# Side-chain swaps in a minibinder against Rpl27a

The starting design is an 80-residue helical minibinder that lays its first helix across Rpl27a, a ribosomal protein from Enterocytozoonidae. Every structure and binding effect described here is computed, not measured.

Target sequence: MIFEKNMIVVMTKGRMASKKAVVLSVIDESYVIVAGINRIPYKVKEHMAEWQKKKAEKFLTFVKRVNVKHLIATRYVLETSLPNIVEGKDISNVAVKSEVNKEANKVLKEVLDSNECAFLFKEMNIKA

Starting design: SMAEEARRLEAVIQEAYQRLLHRLVAIRIALNAGRDGGAETAHRKRMKPKTIALMKRVLRAKSVREAKRLLPQAKELEKQ

Backbone model:
Amino acid sequence: MIFEKNMIVVMTKGRMASKKAVVLSVIDESYVIVAGINRIPYKVKEHMAEWQKKKAEKFLTFVKRVNVKHLIATRYVLETSLPNIVEGKDISNVAVKSEVNKEANKVLKEVLDSNECAFLFKEMNIKA
Amino acid sequence: SMAEEARRLEAVIQEAYQRLLHRLVAIRIALNAGRDGGAETAHRKRMKPKTIALMKRVLRAKSVREAKRLLPQAKELEKQ
Repeated sequence: MIFEKNMIVVMTKGRMASKKAVVLSVIDESYVIVAGINRIPYKVKEHMAEWQKKKAEKFLTFVKRVNVKHLIATRYVLETSLPNIVEGKDISNVAVKSEVNKEANKVLKEVLDSNECAFLFKEMNIKA
Repeated sequence: SMAEEARRLEAVIQEAYQRLLHRLVAIRIALNAGRDGGAETAHRKRMKPKTIALMKRVLRAKSVREAKRLLPQAKELEKQ
């Protein structure tokens, strides 16, 4: 198993294909739980309407159990130790998954604001 | 200066790494999306197993020196 907690990986299947994520925990030889980046904030322009400004400021994350066959490991690992937000939690439960994602969002927002790992937040812009 | 040259070399290796990663991700996404209907035309998009394995080693390399050593080999195998 080459995947480990805090490793940055790239999704290769499903709706989140091409999105970057961080391994939160390793379940077994085949599955990991990741927290990924769906949308990062982009610059707000003076001409934007209030609803456009709010949309531009959104930082959206996801949490998912993923088969490692659908991930690509990268050489990047977060230096900051991530809190153990998935321990003892069953993310197949929608409510539990939503709470875990809220915590992942907070943690990843702190990483974004600190400029610790630019690679994680650089979009790949791969089209289907 | 030696420090400035080291930073320049680091940037070159990082750029090559990003291009390889982008290419491998694109290939894997295409294969995953088309596995039901696109297998017969894969020879134009498919990399040989040895090349895939070497590229995976480059992507997991923990140092610039290791990545620099492996990257040309992966690219050369891809051309074959």

At one end of the interface, binder Y17 and Q18 meet target R75, Y76 and F119. In the middle, binder L21, H22, L24, V25 and A26 cover a largely nonpolar surface that includes target V10, I72, M124 and I126. Farther along, binder R28, I29 and N32 gather around the target loop bearing T12. The binder's second helix adds contacts through L59 and R60.

1. With Q18K, predicted affinity falls far below that of the starting design. Binder Q18, on the first helix, hydrogen-bonds to target Y76 and rests against F119, whereas the lysine mutant cannot be placed reliably on the target. A longer, charged side chain probably suits this aromatic site less well than a neutral amide.

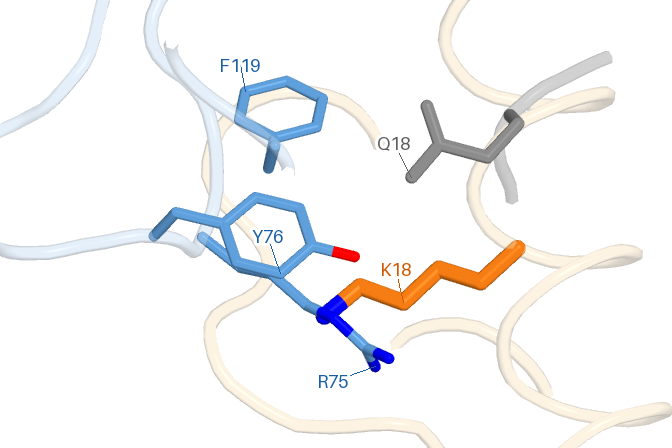
Q18K laid onto the earlier pose, with the old side chain gray, the new one orange, and target R75, Y76 and F119 blue. Only one of the repeated predictions is pictured each time, with dashes for its possible hydrogen bonds; the text follows the consensus of the predictions, so the two can differ.

2. Were the binder to take on L21Y, the expected result would be a large loss of binding. Binder L21 sits mid-interface against target T74, F119 and M124, and with tyrosine no dependable complex emerges. The larger ring and its hydroxyl may be hard to bury there.

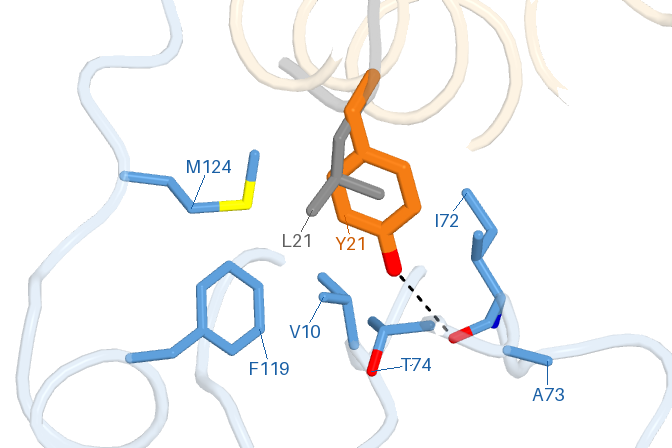
L21Y among target V10, I72, A73, T74, F119 and M124.

3. Of the starting design and the I13R mutant, the better predicted binder is the mutant, by a wide margin. Neither isoleucine nor arginine at this first-helix position keeps a lasting hold on the target, so the contacts do not explain the gain. I13R is carried forward.

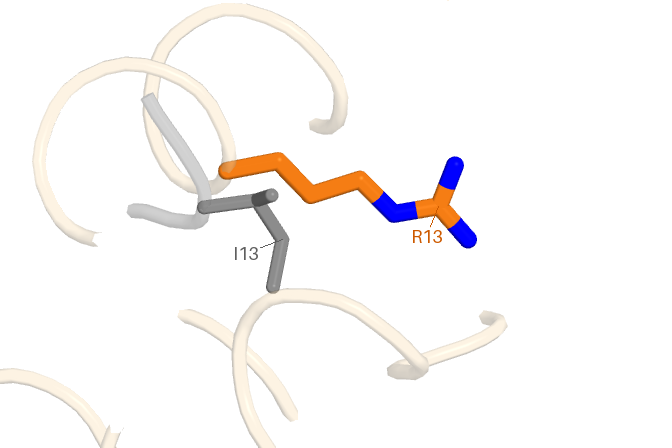
I13R, with no target residue near enough to be drawn.

4. When R28K is introduced, the modelled complex is about as tight as with the best design so far. Both side chains lie against target T12 and I72, which suggests that either long aliphatic stem can supply the packing. The binder keeps R28.

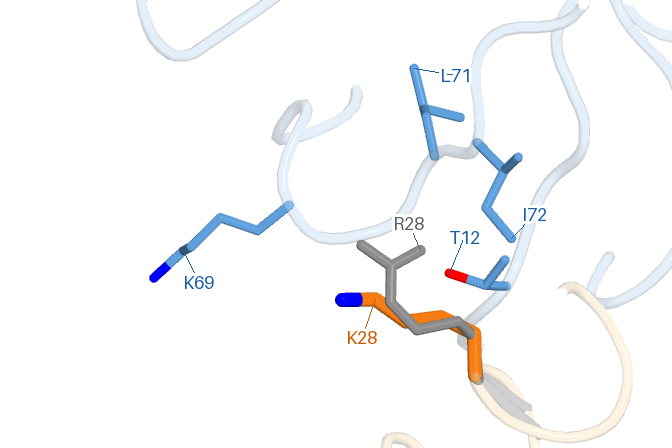
R28K beside target T12, K69, L71 and I72.

5. With Y17K, A26M and L59Y together, computed affinity is greatly diminished. Beforehand, binder Y17 hydrogen-bonds to the backbone of target R75 and leans on R75 and Y76. Binder A26 meets target I126, while binder L59 by now has no regular partner. The mutant finds no convincing position. Losing the ring at 17 or adding bulk at 26 or 59 could be responsible, but the effects cannot be separated.

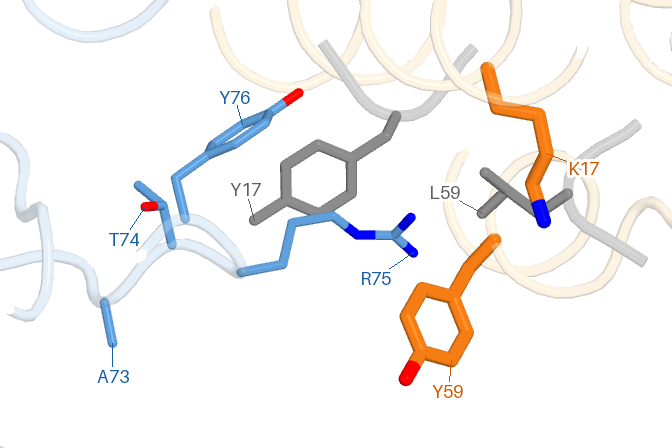
Y17K and L59Y laid onto the earlier pose, with target A73, T74, R75 and Y76.

6. Adopting Y17W, Q18W and L24I would cost much of the predicted binding. Neither tryptophan keeps the old contacts with target R75, Y76 and F119. The binder shifts, its residue 24 moves from target I72 to T12, and its L21 leaves target T74. Two adjacent indole rings may be too bulky here, though neither is tested alone.

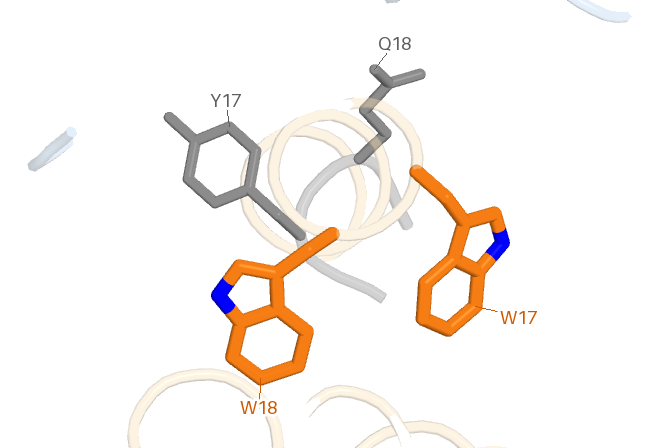
Y17W and Q18W, with the old binder laid onto the new pose and no target residue near enough to be drawn.

7. Between the best design so far and the mutant with Y17D, V25A and L59A, the prediction strongly favors the former. Binder D17 forms a salt bridge with target R75 and a hydrogen bond to Y76, but gives up the backbone bond. Binder A25 only grazes target V10, I72, M124 and I126, which valine covers, and binder residue 59 stays unengaged. The binder shifts, and its Q18 and H22 lose their hydrogen bonds. A new charge pair apparently cannot make up for these combined losses.

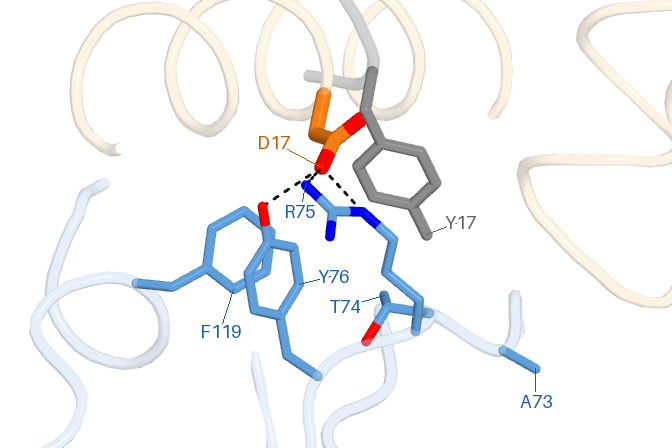
Y17D near target A73, T74, R75, Y76 and F119.

8. When R28P is introduced, the complex is predicted to be far weaker. Binder R28 lies along target T12 and I72, but the proline mutant has no trustworthy placement. Since lysine is tolerated, the likely problem is proline itself, which lacks both a long stem and the backbone NH that a helix needs.

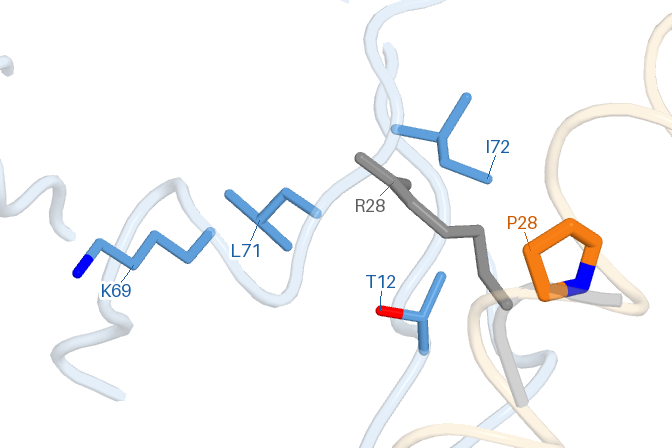
R28P laid onto the earlier pose, with target T12, K69, L71 and I72.

9. With L24I, I29V and T51V, predicted affinity improves over the best design so far. Binder I24 touches target I72 more lightly than leucine does, and binder V29 retains the contacts with target T12, A17, S18 and A128. Binder residue 51, on the second helix, stays out of the interface. Elsewhere, binder V25 gains target S18 and binder L59 reaches target R75, although binder R13 also nears that like-charged residue. The helix may settle more snugly, but this mutant singles out no one swap. All three are carried forward.

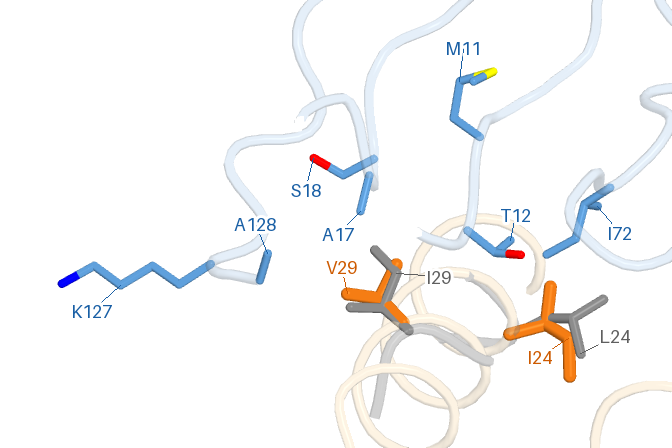
I29V and L24I with target T12, A17, S18, I72, A128 and their neighbors.

10. Were the binder to take on Q18D, computed binding would drop steeply. Aspartate still hydrogen-bonds to target Y76 but no longer rests on F119, and the newly gained contacts of binder V25 and L59 disappear. New contacts from binder V29 and R35 to the target's tail do not compensate. Taken with Q18K, this suggests that the site prefers the length and neutrality of glutamine.

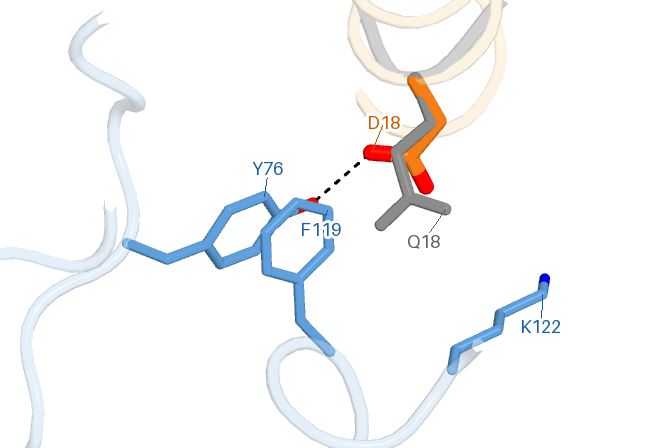
Q18D beside target Y76, F119 and K122.

11. Of the best design so far and the mutant with Q14E, Q18D and I24L, the former is expected to bind far better. Binder E14 gains a hydrogen bond to target Y76, binder D18 again loses target F119, and binder residue 24 only brushes target I72 in either form. Q18D alone causes a large loss, so this result says little about its companions.

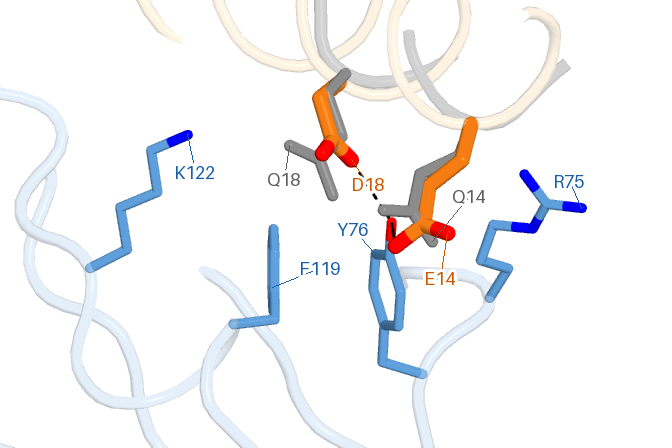
Q18D and Q14E with target R75, Y76, F119 and K122.

12. When Q14E is introduced alone, the modelled complex is much weaker. Binder Q14 just skims target Y76, whereas glutamate lies against it, hydrogen-bonds to it and forms a salt bridge with target R75. However, binder V25 loses target S18 and binder L59 loses target R75. These losses, or the cost of stripping water from a carboxylate, may outweigh the attractive local contacts.

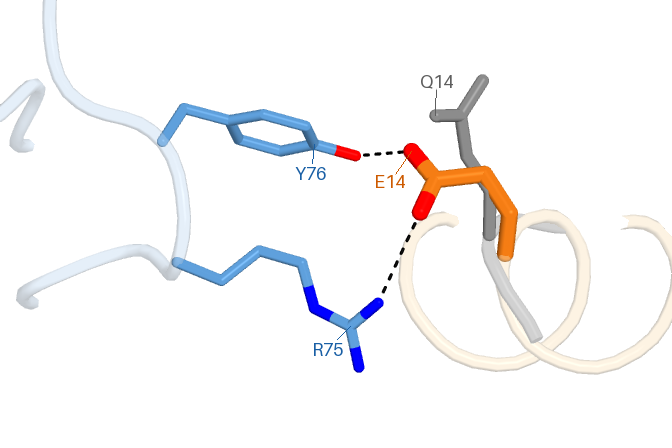
Q14E beside target R75 and Y76.

13. With I24L, which restores the original residue, predicted affinity is greatly reduced. Leucine makes fuller contact with target I72 than isoleucine does, so the contacts offer no clear reason. The reversal does indicate that binder I24 matters once V29 and V51 are present.

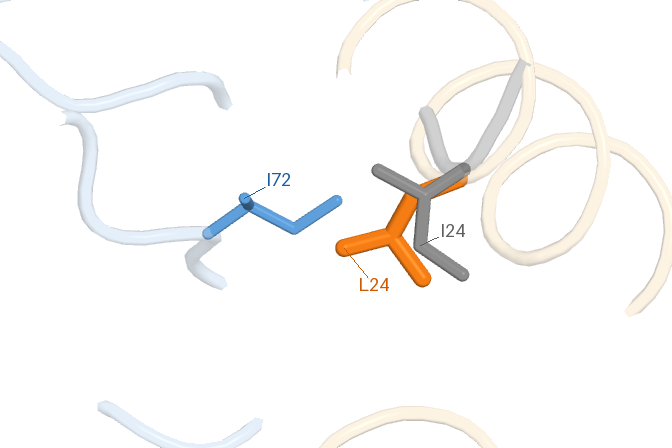
I24L beside target I72.

14. Adopting R23M would leave predicted binding about the same. Neither side chain at this first-helix position engages the target consistently, which may be why removing the charge matters little. The binder keeps R23.

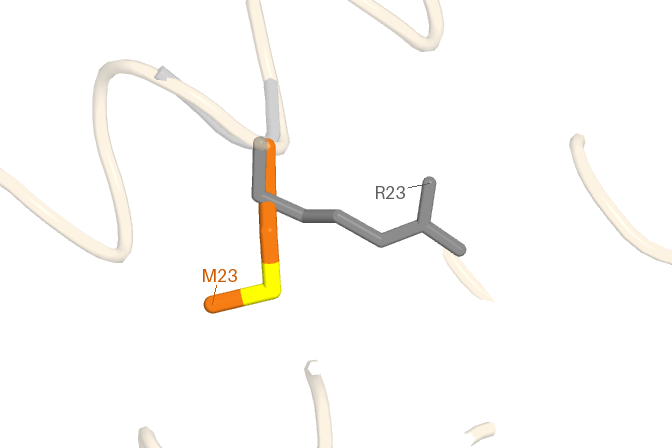
R23M, with no target residue close enough to appear.

15. Between the best design so far and the mutant with E10A, L21V and N32S, the former is by far the better predicted binder. The salt bridge from binder E10 to target R75 is gone, as are the hydrogen bonds from binder N32 to the backbone and side chain of target T12. The binder now sits differently: its V21 meets target T12, A17, S18 and I126 instead of T74 and F119, and its S32 grazes target R75. Shortening three side chains along the helix probably removes the anchors that set its position.

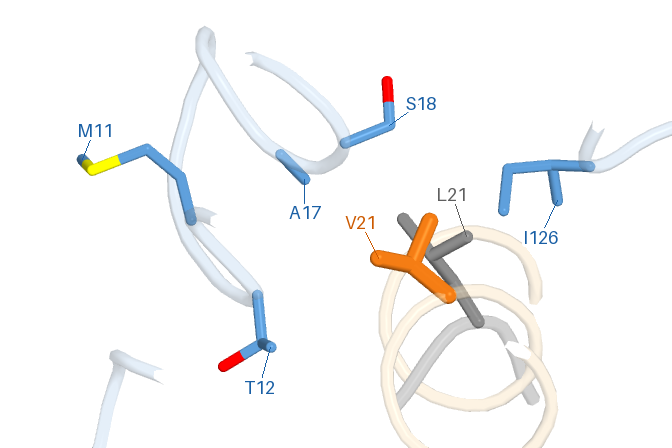
L21V with target M11, T12, A17, S18 and I126, the old binder laid onto the new pose.

16. When P72A is introduced in the binder's third helix, the computed complex is far weaker. Neither residue has a persistent target contact, yet the interface changes: binder V25 loses target S18, binder L59 loses target R75, and binder V29 and R35 gain contacts with the target's tail. The effect is presumably indirect, perhaps acting through the shape of the helical bundle.

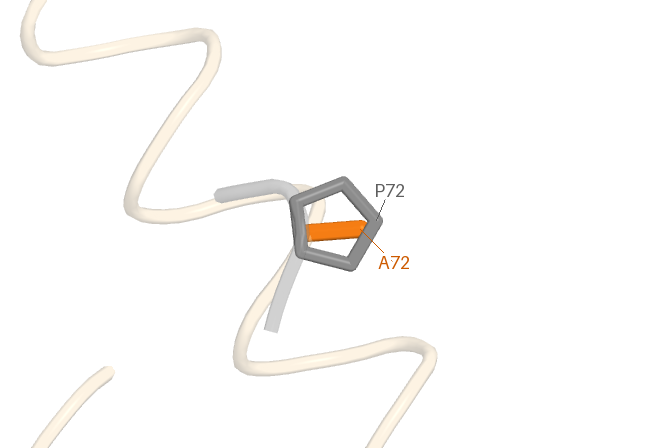
P72A, with the old binder laid onto the new pose and no target residue close enough to appear.

17. With V29M, predicted affinity is plainly, though not drastically, diminished. Methionine keeps the contacts with target T12, A17, S18 and A128 and adds I126. Meanwhile, binder E10 loses its salt bridge and binder V25 loses target S18. The longer side chain may nudge the helix away from its other partners.

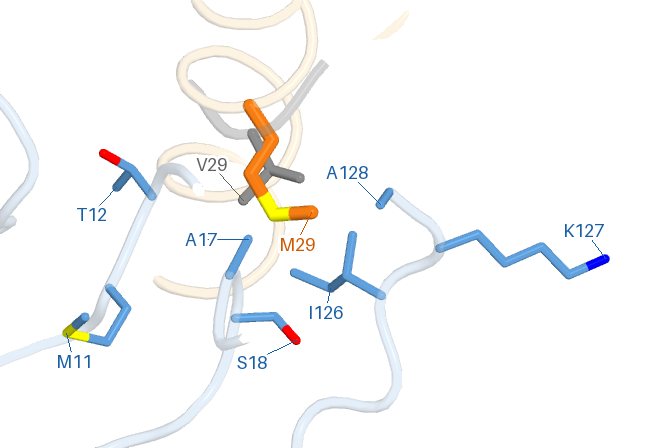
V29M among target M11, T12, A17, S18, I126, K127 and A128.

18. Were the binder to take on E10T, Q14F and Q18T, a large loss of binding would be expected. These swaps replace the salt-bridge partner of target R75, a light contact with target Y76, and the amide that meets target Y76 and F119. No reliable arrangement emerges, so the loss cannot be traced to any one of them.

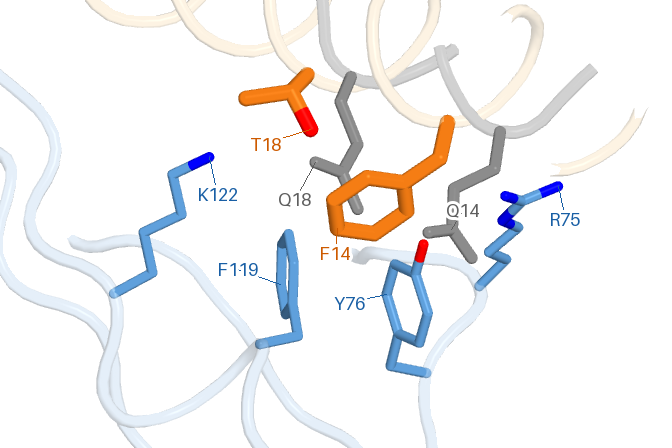
Q18T and Q14F with target R75, Y76, F119 and K122.

The best design overall is mutant 9, which carries I13R, L24I, I29V and T51V. It is predicted to bind far better than the starting design, and its interface is modelled with confidence.

Final design: SMAEEARRLEAVRQEAYQRLLHRIVAIRVALNAGRDGGAETAHRKRMKPKVIALMKRVLRAKSVREAKRLLPQAKELEKQ

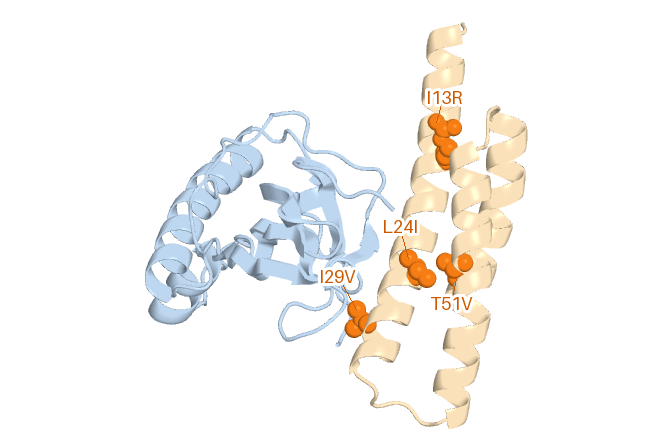
The whole final complex, with the target pale blue, the binder pale orange, and side chains that differ from the start as orange spheres.

Against this target, the predictions favor a helix with a compact nonpolar center and hydrogen bonds at either end. In the center, binder L21 covers target T74 and F119, binder V25 fills the patch around target V10, I72, M124 and I126, and binder H22 bonds to the backbone of target M124. In the final binder, isoleucine is preferred to leucine at 24 and valine to methionine at 29, while arginine and lysine perform alike where compared at 28.

At one end, the favored design sets aromatic Y17 and neutral Q18 against target R75, Y76 and F119, and pairs binder E10 with target R75. At the other, the amide of binder N32 holds target T12. Binder positions 10, 17, 25 and 32 are changed only in combination, so their individual needs are less certain. The predictions also favor binder R13 and P72, although direct contacts explain neither.

They disfavor lysine or aspartate at binder position 18, tyrosine at 21, proline at 28 and glutamate at 14. An added salt bridge or closer packing at one site is no assurance of better predicted binding, especially when contacts elsewhere along the helix are lost.